# Side-chain replacements in a minibinder for an Asp23/Gls24 family protein

The target was an Asp23/Gls24 family envelope stress response protein from Mycoplasmatota, possibly a single domain of it. Its site comprised an exposed strand edge and the helix beside it.

Target sequence: MNEKKSFVLDLFIDAIKTSPGIKEIIGLEENYDKDKKEDKLNVEYINNAWDLSVSLIILKNANCKDILNSISSLLNYRFKQEKLKLGKINIYIEGISND

Starting 94-residue minibinder: MEIIKEIEKEINDGKYSLVIFMQYDFEKGKKSYYLEPSKEKNPKGKIPVEDALLLFRKLFDDKEEFKKSLKKSMKFGSDEELDELVEEIEEELQ

The predicted pose of the binder on its target:
Amino acid sequence: MNEKKSFVLDLFIDAIKTSPGIKEIIGLEENYDKDKKEDKLNVEYINNAWDLSVSLIILKNANCKDILNSISSLLNYRFKQEKLKLGKINIYIEGISND
Amino acid sequence: MEIIKEIEKEINDGKYSLVIFMQYDFEKGKKSYYLEPSKEKNPKGKIPVEDALLLFRKLFDDKEEFKKSLKKSMKFGSDEELDELVEEIEEELQ
């Protein structure tokens, strides 16, 4: 259970880092904070599928639609390879960086 | 322009910022987009109101879909107020 969650989290992080236009993954730095790290970066197995959630800071001229499409396409491909089922991908754009 | 400033004041007075929420539901094969207030006090991730509205508008191909989603995301005193904001946003996009 915990090992599969960690594997799915790594897949999610890899897909996010591959997408252009992202400045920061907010929850990643706070993974050492024991209080509320799940609020900003989380994967959870619900109803026989994986729900994935992330909060991001993007570059000012990033294309949000492309970010969603890139992450979802990469995850769809990797989840099929690993025989894992995707539920919902939730992306929160919480900030814009000047550069 | 004037409506955007009023929204910014309300958000700043309430210590909220705007967050763009995007969802892909693989079971339904559906993408959904929302503009939500954030209760977080830390301004590091804050999106300026005009930038948030322009980014949110670019998620929609159709002005009427944008208008419907904006109406669900924010409270307006009248349909005329919503229409004015939509036109302000359209003018900024050219």
């Amino acid at each position: 259970m915990n090992e599969k969650k960690s594997f799915v989290l790594d897949l999610f992080i890899d897909a996010i880092k591959t997408s252009p236009g992202i400045k920061e993954i907010i929850g990643l730095e706070e993974n050492y904070d024991k209080d509320k790290k799940e609020d900003k970066l989380n994967v959870e197995y619900i109803n026989n599928a994986w729900d994935l959630s992330v909060s991001l800071i993007i570059l000012k001229n990033a294309n949000c639609k492309d970010i969603l499409n890139s992450i979802s396409s990469l995850l769809n491909y990797r989840f099929k390879q690993e025989k894992l089922k995707l539920g919902k991908i939730n992306i929160y754009i919480e900030g814009i960086s000047n550069d | 322009m004037e409506i955007i400033k009023e929204i910014e004041k309300e958000i700043n007075d309430g210590k909220y910022s705007l967050v763009i929420f995007m969802q892909y539901d693989f079971e339904k094969g559906k993408k959904s987009y929302y503009l939500e207030p954030s209760k977080e006090k830390n301004p590091k991730g804050k999106i300026p109101v005009e930038d948030a509205l322009l980014l949110f508008r670019k998620l929609f191909d159709d002005k009427e879909e944008f208008k419907k989603s904006l109406k669900k995301s924010m409270k307006f005193g009248s349909d005329e107020e919503l229409d004015e904001l939509v036109e302000e946003i359209e003018e900024e996009l050219q």

The binder's first strand paired through backbone hydrogen bonds with target Ile89, Ile91 and Ile93, while its side chains reached the helix at target Cys64, Leu68 and Ser72. All structures and binding changes were computed, and none was measured experimentally. Each round started from the baseline, the best design up to that point.

## Round 1: I20V and D25Q

I20V with D25Q left predicted binding about level. The smaller binder Val20 kept both packing and backbone pairing with target Ile93, while binder Gln25 only grazed target Lys88, against which the aspartate had rested. Neither was retained.

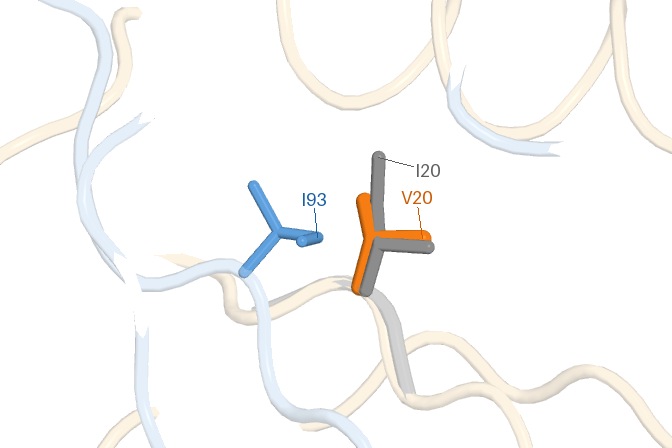
I20V beside target Ile93, with the old side chain gray, the new one orange and target residues blue. Only one of the repeated predictions is pictured each time, with dashes for its possible hydrogen bonds; the text counts only contacts that most of the models share.

## Round 2: D25E

D25E was predicted to be tolerated, without gain. The longer acid only brushed target Gly87 and Lys88, suggesting again that packing from binder Asp25 mattered little. The baseline stood.

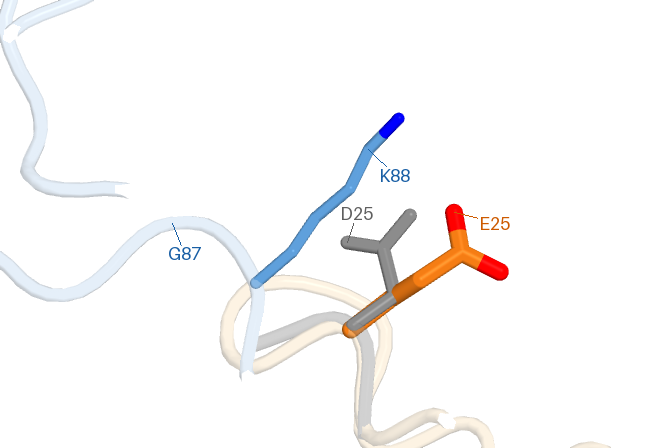
D25E near target Gly87 and Lys88.

## Round 3: F26L and K44G

F26L and K44G together scored alongside the baseline and were not kept. Binder Leu26 still met target Leu86 and Ile89, but lost the ring's reach to Ser72 and Asn76. Binder Gly44 gave up a salt bridge to target Glu24. New contacts from binder Asn42 to target Glu94 may have compensated.

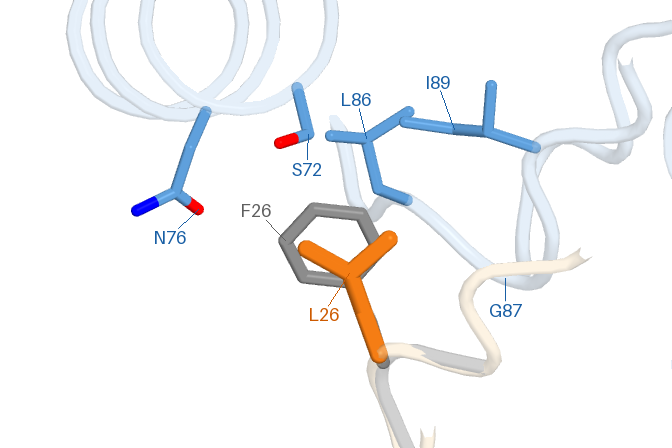
F26L with target Ser72, Asn76, Leu86, Gly87 and Ile89.

## Round 4: F21I and F26G

The prediction hardly moved with F21I and F26G, so the baseline stayed. Binder Ile21 packed on target Tyr92 but no longer on Asn90. Binder Gly26 retained only its backbone hydrogen bond to target Gly87. Binder Tyr24 picked up target Asn76, perhaps covering for the missing ring.

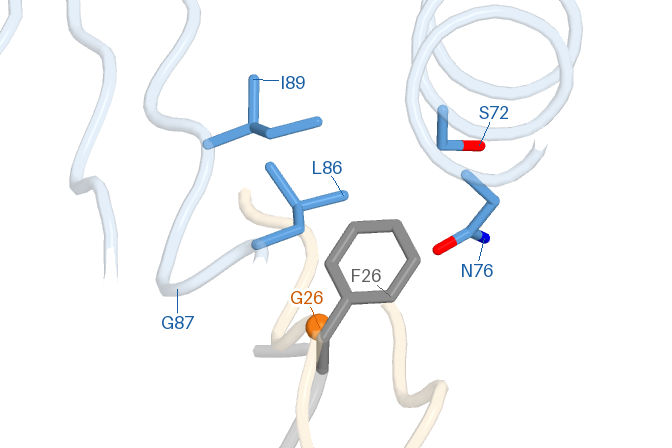
F26G with target Ser72, Asn76, Leu86, Gly87 and Ile89.

## Round 5: I20L and E40D

I20L plus E40D was predicted to be neutral. Binder Leu20 held target Ile93 and also reached Cys64, while the shorter binder Asp40 preserved the salt bridge to target Lys40. Both replacements conserved the original chemistry, and neither was adopted.

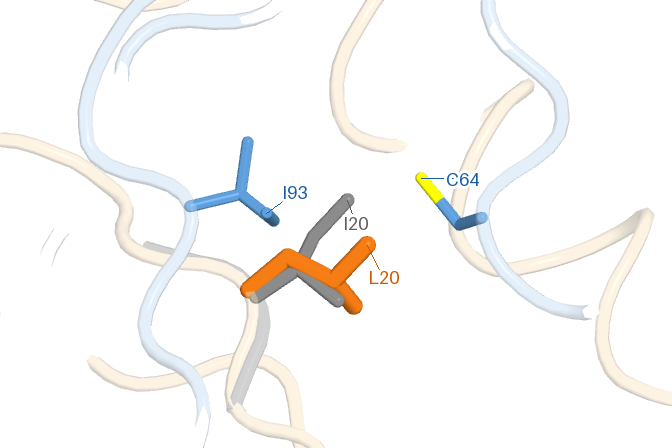
I20L beside target Cys64 and Ile93.

## Round 6: S38R

S38R was predicted to boost binding and became the baseline. The serine, on the binder's second strand, had made no lasting target contact. Arginine packed on target Tyr92 and formed a salt bridge with Glu94, a pairing suited to its long chain and positive tip. These gains apparently outweighed the lost bridge between binder Glu40 and target Lys40.

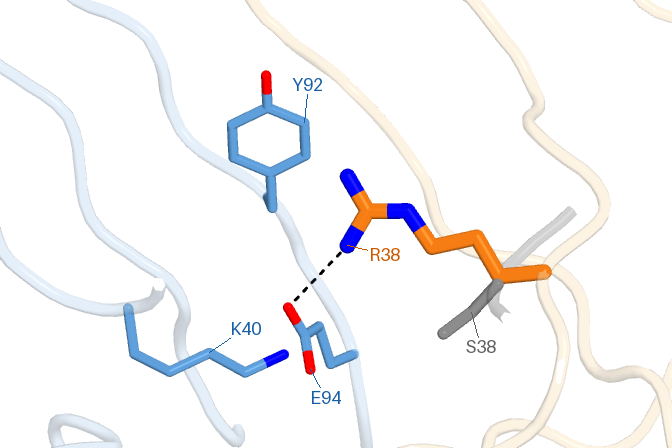
S38R with target Lys40, Tyr92 and Glu94.

## Round 7: K46R and I47T

K46R with I47T came out behind in the prediction and was dropped. Binder position 46 was peripheral with either side chain. Binder Ile47 had lain along target Ile93 through Ile96, whereas threonine packed only on Ile96 and hydrogen-bonded to the Glu94 backbone. Reduced hydrophobic cover was a plausible cause, though neither replacement was tried alone.

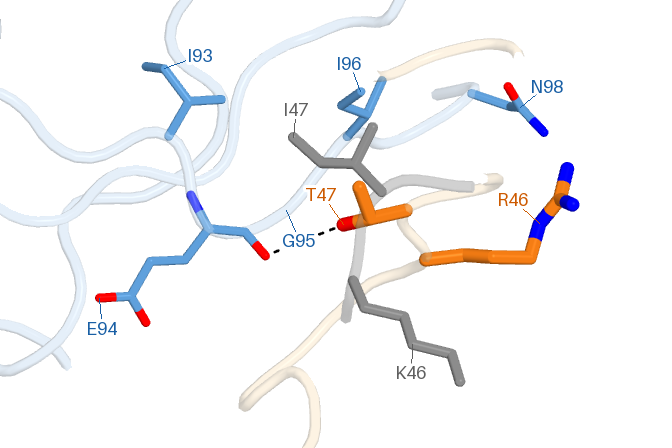
I47T and K46R near target Ile93, Glu94, Gly95, Ile96 and Asn98.

## Round 8: D61P

D61P made little difference to predicted binding and was not kept. Proline removed this binder loop's salt bridge to target Lys65, which suggested that the charge pair was dispensable.

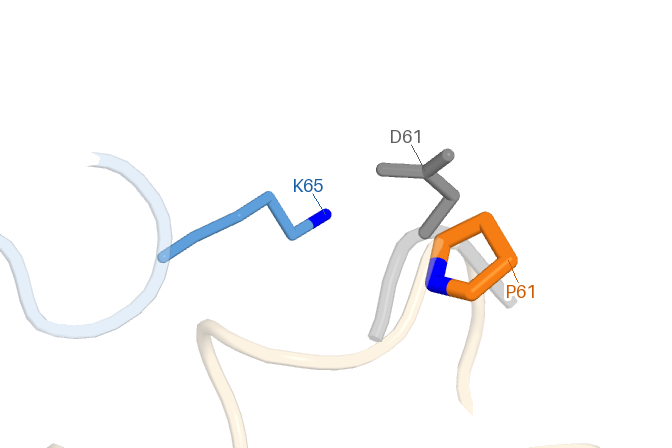
D61P near target Lys65.

## Round 9: F21L

F21L scored about even with the baseline, which remained. Leucine packed on target Asn90 and Tyr92 as phenylalanine had, so an aromatic ring seemed unnecessary. The bridge from binder Glu40 to target Lys40 returned without evident benefit.

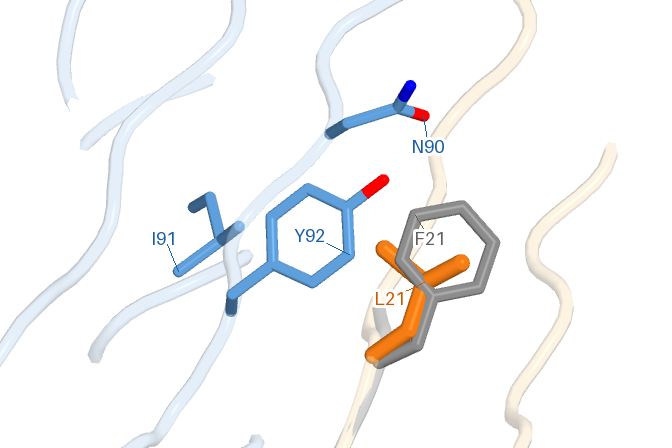
F21L beside target Asn90, Ile91 and Tyr92.

## Round 10: N42D and L55N

N42D and L55N were predicted to be severely damaging and were discarded. Binder Asn42 had skimmed target Glu94, and binder Leu55 had packed on target Ile96; neither new residue held a contact. The pose shifted, separating binder Arg38 from target Tyr92, binder Lys44 from target Glu24, and binder Ile47 from target Ile93. An acid near Glu94 may have been repelled, or a polar residue may have disrupted packing by the binder's second helix. The pair left the cause unresolved.

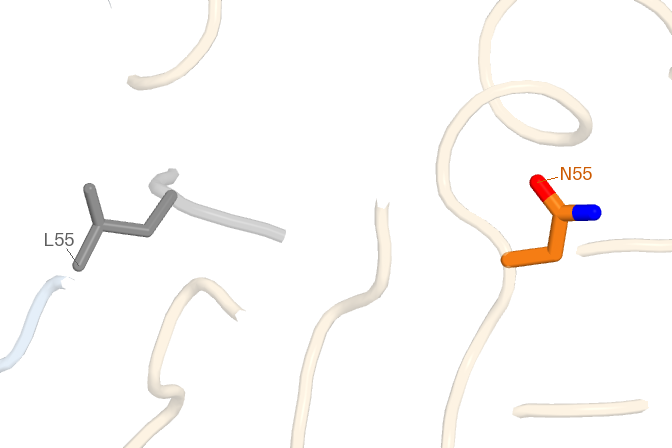
L55N, with the old binder laid onto the new pose and no target residue close enough to draw.

## Round 11: R38Y

R38Y scored below the baseline, so arginine stayed. Tyrosine lost the packing on target Tyr92 and the salt bridge to Glu94, merely brushing Glu94 and Lys40. Bulk alone seemed insufficient here; flexible reach and positive charge probably explained arginine's advantage.

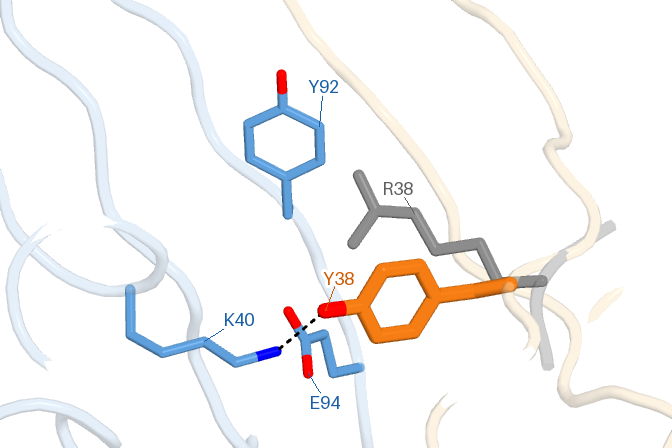
R38Y with target Lys40, Tyr92 and Glu94.

## Round 12: Y33D

Y33D was predicted to diminish binding and was set aside. Binder Tyr33 had packed on target Leu68, but aspartate made no stable contact, and binder Tyr24 also left target Ser72. A short, charged group probably suited this hydrophobic neighborhood poorly. The Leu68 contact had also lapsed harmlessly in rounds 1 and 3, so its loss was unlikely to be the whole explanation.

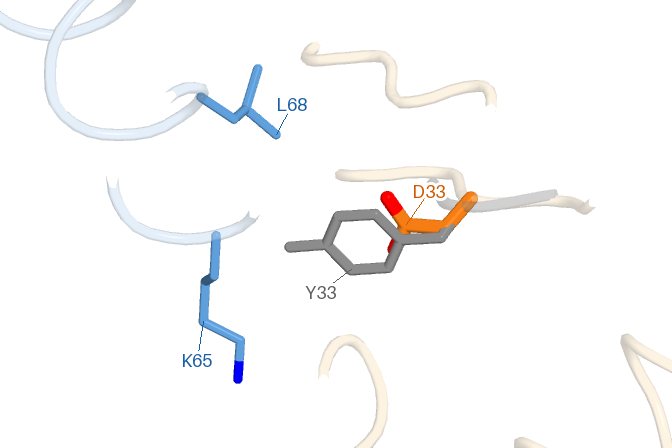
Y33D near target Lys65 and Leu68.

## Round 13: F60W

With F60W, predicted binding was essentially unchanged. Neither ring at this binder loop position engaged the target steadily, and phenylalanine was retained.

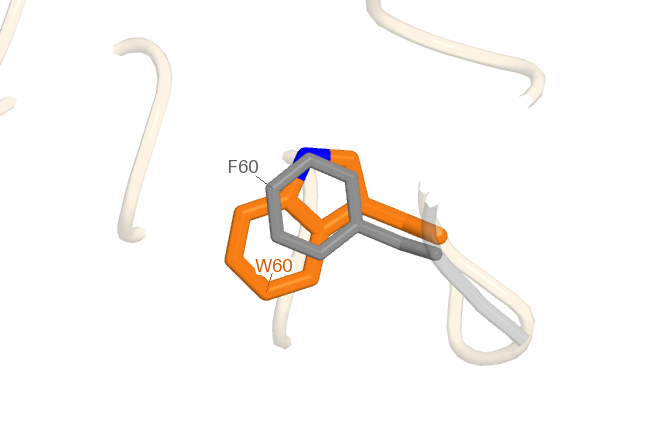
F60W, with no target residue close enough to draw.

## Round 14: F21K

F21K was predicted to be tolerated but did not displace the baseline. Lysine still packed on target Asn90 and Tyr92, presumably using its hydrocarbon stem while its charge stayed exposed to water.

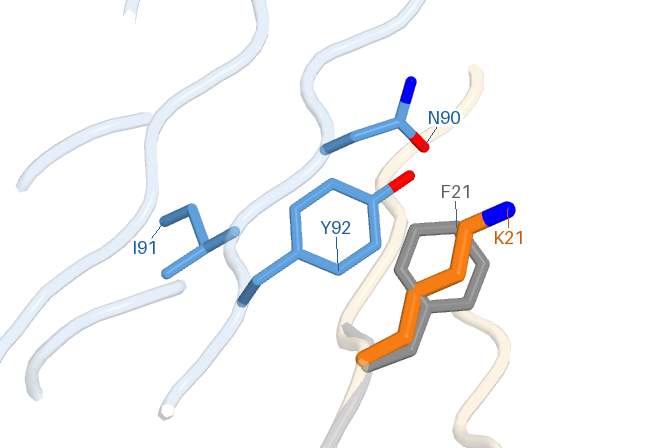
F21K beside target Asn90, Ile91 and Tyr92.

## Round 15: Y24F and G45D

Y24F with G45D came out ahead in the prediction, and both were carried forward. Binder Phe24 lacked the tyrosine hydroxyl but kept its packing on target Ser72 and backbone bond to Ile89. Binder Gly45 had hardly met the target; aspartate packed on target Ile57 and made a backbone hydrogen bond with Ile96. This added pairing offered a possible explanation, but neither replacement was isolated.

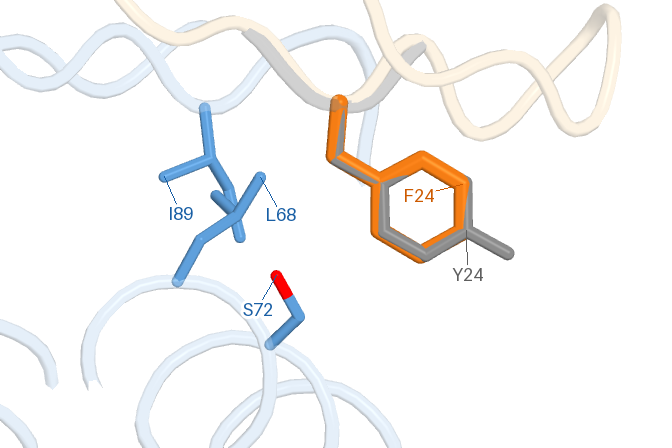
Y24F with target Leu68, Ser72 and Ile89.

## Round 16: F21H

F21H neither raised nor lowered predicted binding appreciably, and was not adopted. Histidine preserved packing on target Asn90 and Tyr92 and added a hydrogen bond to Asn90, which may simply have replaced one with water.

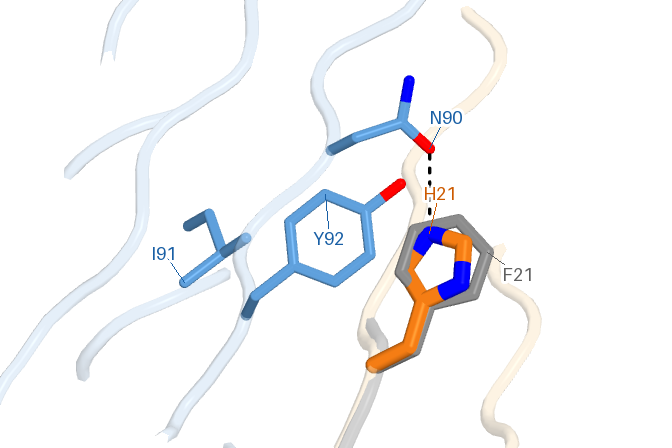
F21H beside target Asn90, Ile91 and Tyr92.

## Round 17: K46R and L59I

K46R combined with L59I scored below the baseline and was not kept. Binder Arg46 again only grazed the target. Binder Ile59 retained target Cys64 but lost leucine's packing and backbone hydrogen bond with Lys65, perhaps because isoleucine branches closer to the backbone. Binder Asp45 also lost target Ile57 and Ile96. K46R had now appeared in two unfavorable pairs, so it could not be dismissed as a cause.

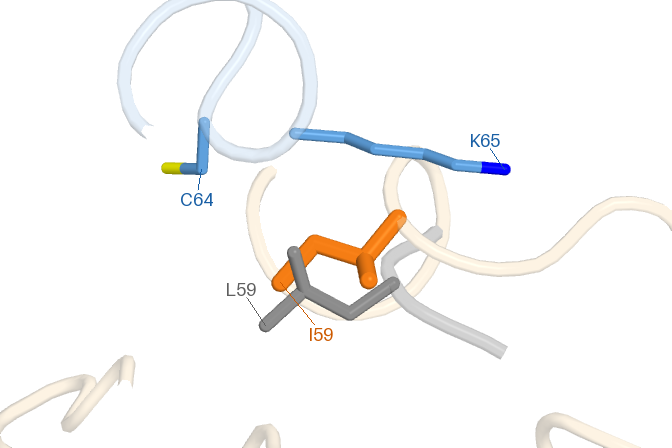
L59I beside target Cys64 and Lys65.

## The resulting design

The best design came from round 15 and carried S38R, Y24F and G45D. It scored above the start, with a confidently predicted interface.

Final sequence: MEIIKEIEKEINDGKYSLVIFMQFDFEKGKKSYYLEPRKEKNPKDKIPVEDALLLFRKLFDDKEEFKKSLKKSMKFGSDEELDELVEEIEEELQ

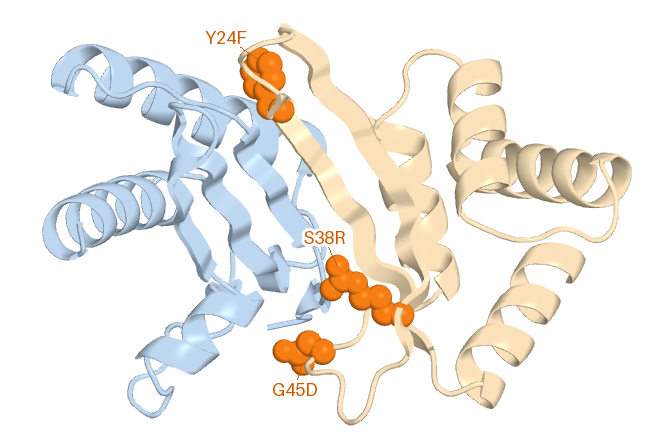
The whole final complex, with the target pale blue, the binder pale orange and side chains that differ from the start as orange spheres.

## What this target wants from a binder

The predictions favored a strand paired with target Ile89, Ile91 and Ile93, with hydrophobic side chains facing the neighboring helix. Binder Met22, never varied, covered target Cys64, Leu68, Ile91 and Ile93. Binder position 20 accepted isoleucine, valine or leucine, and position 24 held an aromatic ring against target Ser72.

The clearest predicted preference was for arginine at binder position 38, spanning target Tyr92 and Glu94. Phe24 and Asp45 were favored as a pair, with Asp45 adding backbone pairing at target Ile96. The results also supported keeping binder Tyr33 and, less certainly because their replacements came in pairs, hydrophobic Ile47, Leu55 and Leu59.

Binder position 21 accepted aromatic, aliphatic and positively charged side chains, while positions 25, 26, 60 and 61 tolerated the replacements tried. The predictions argued against tyrosine at binder position 38, aspartate at 33, K46R paired with either I47T or L59I, and above all N42D combined with L55N.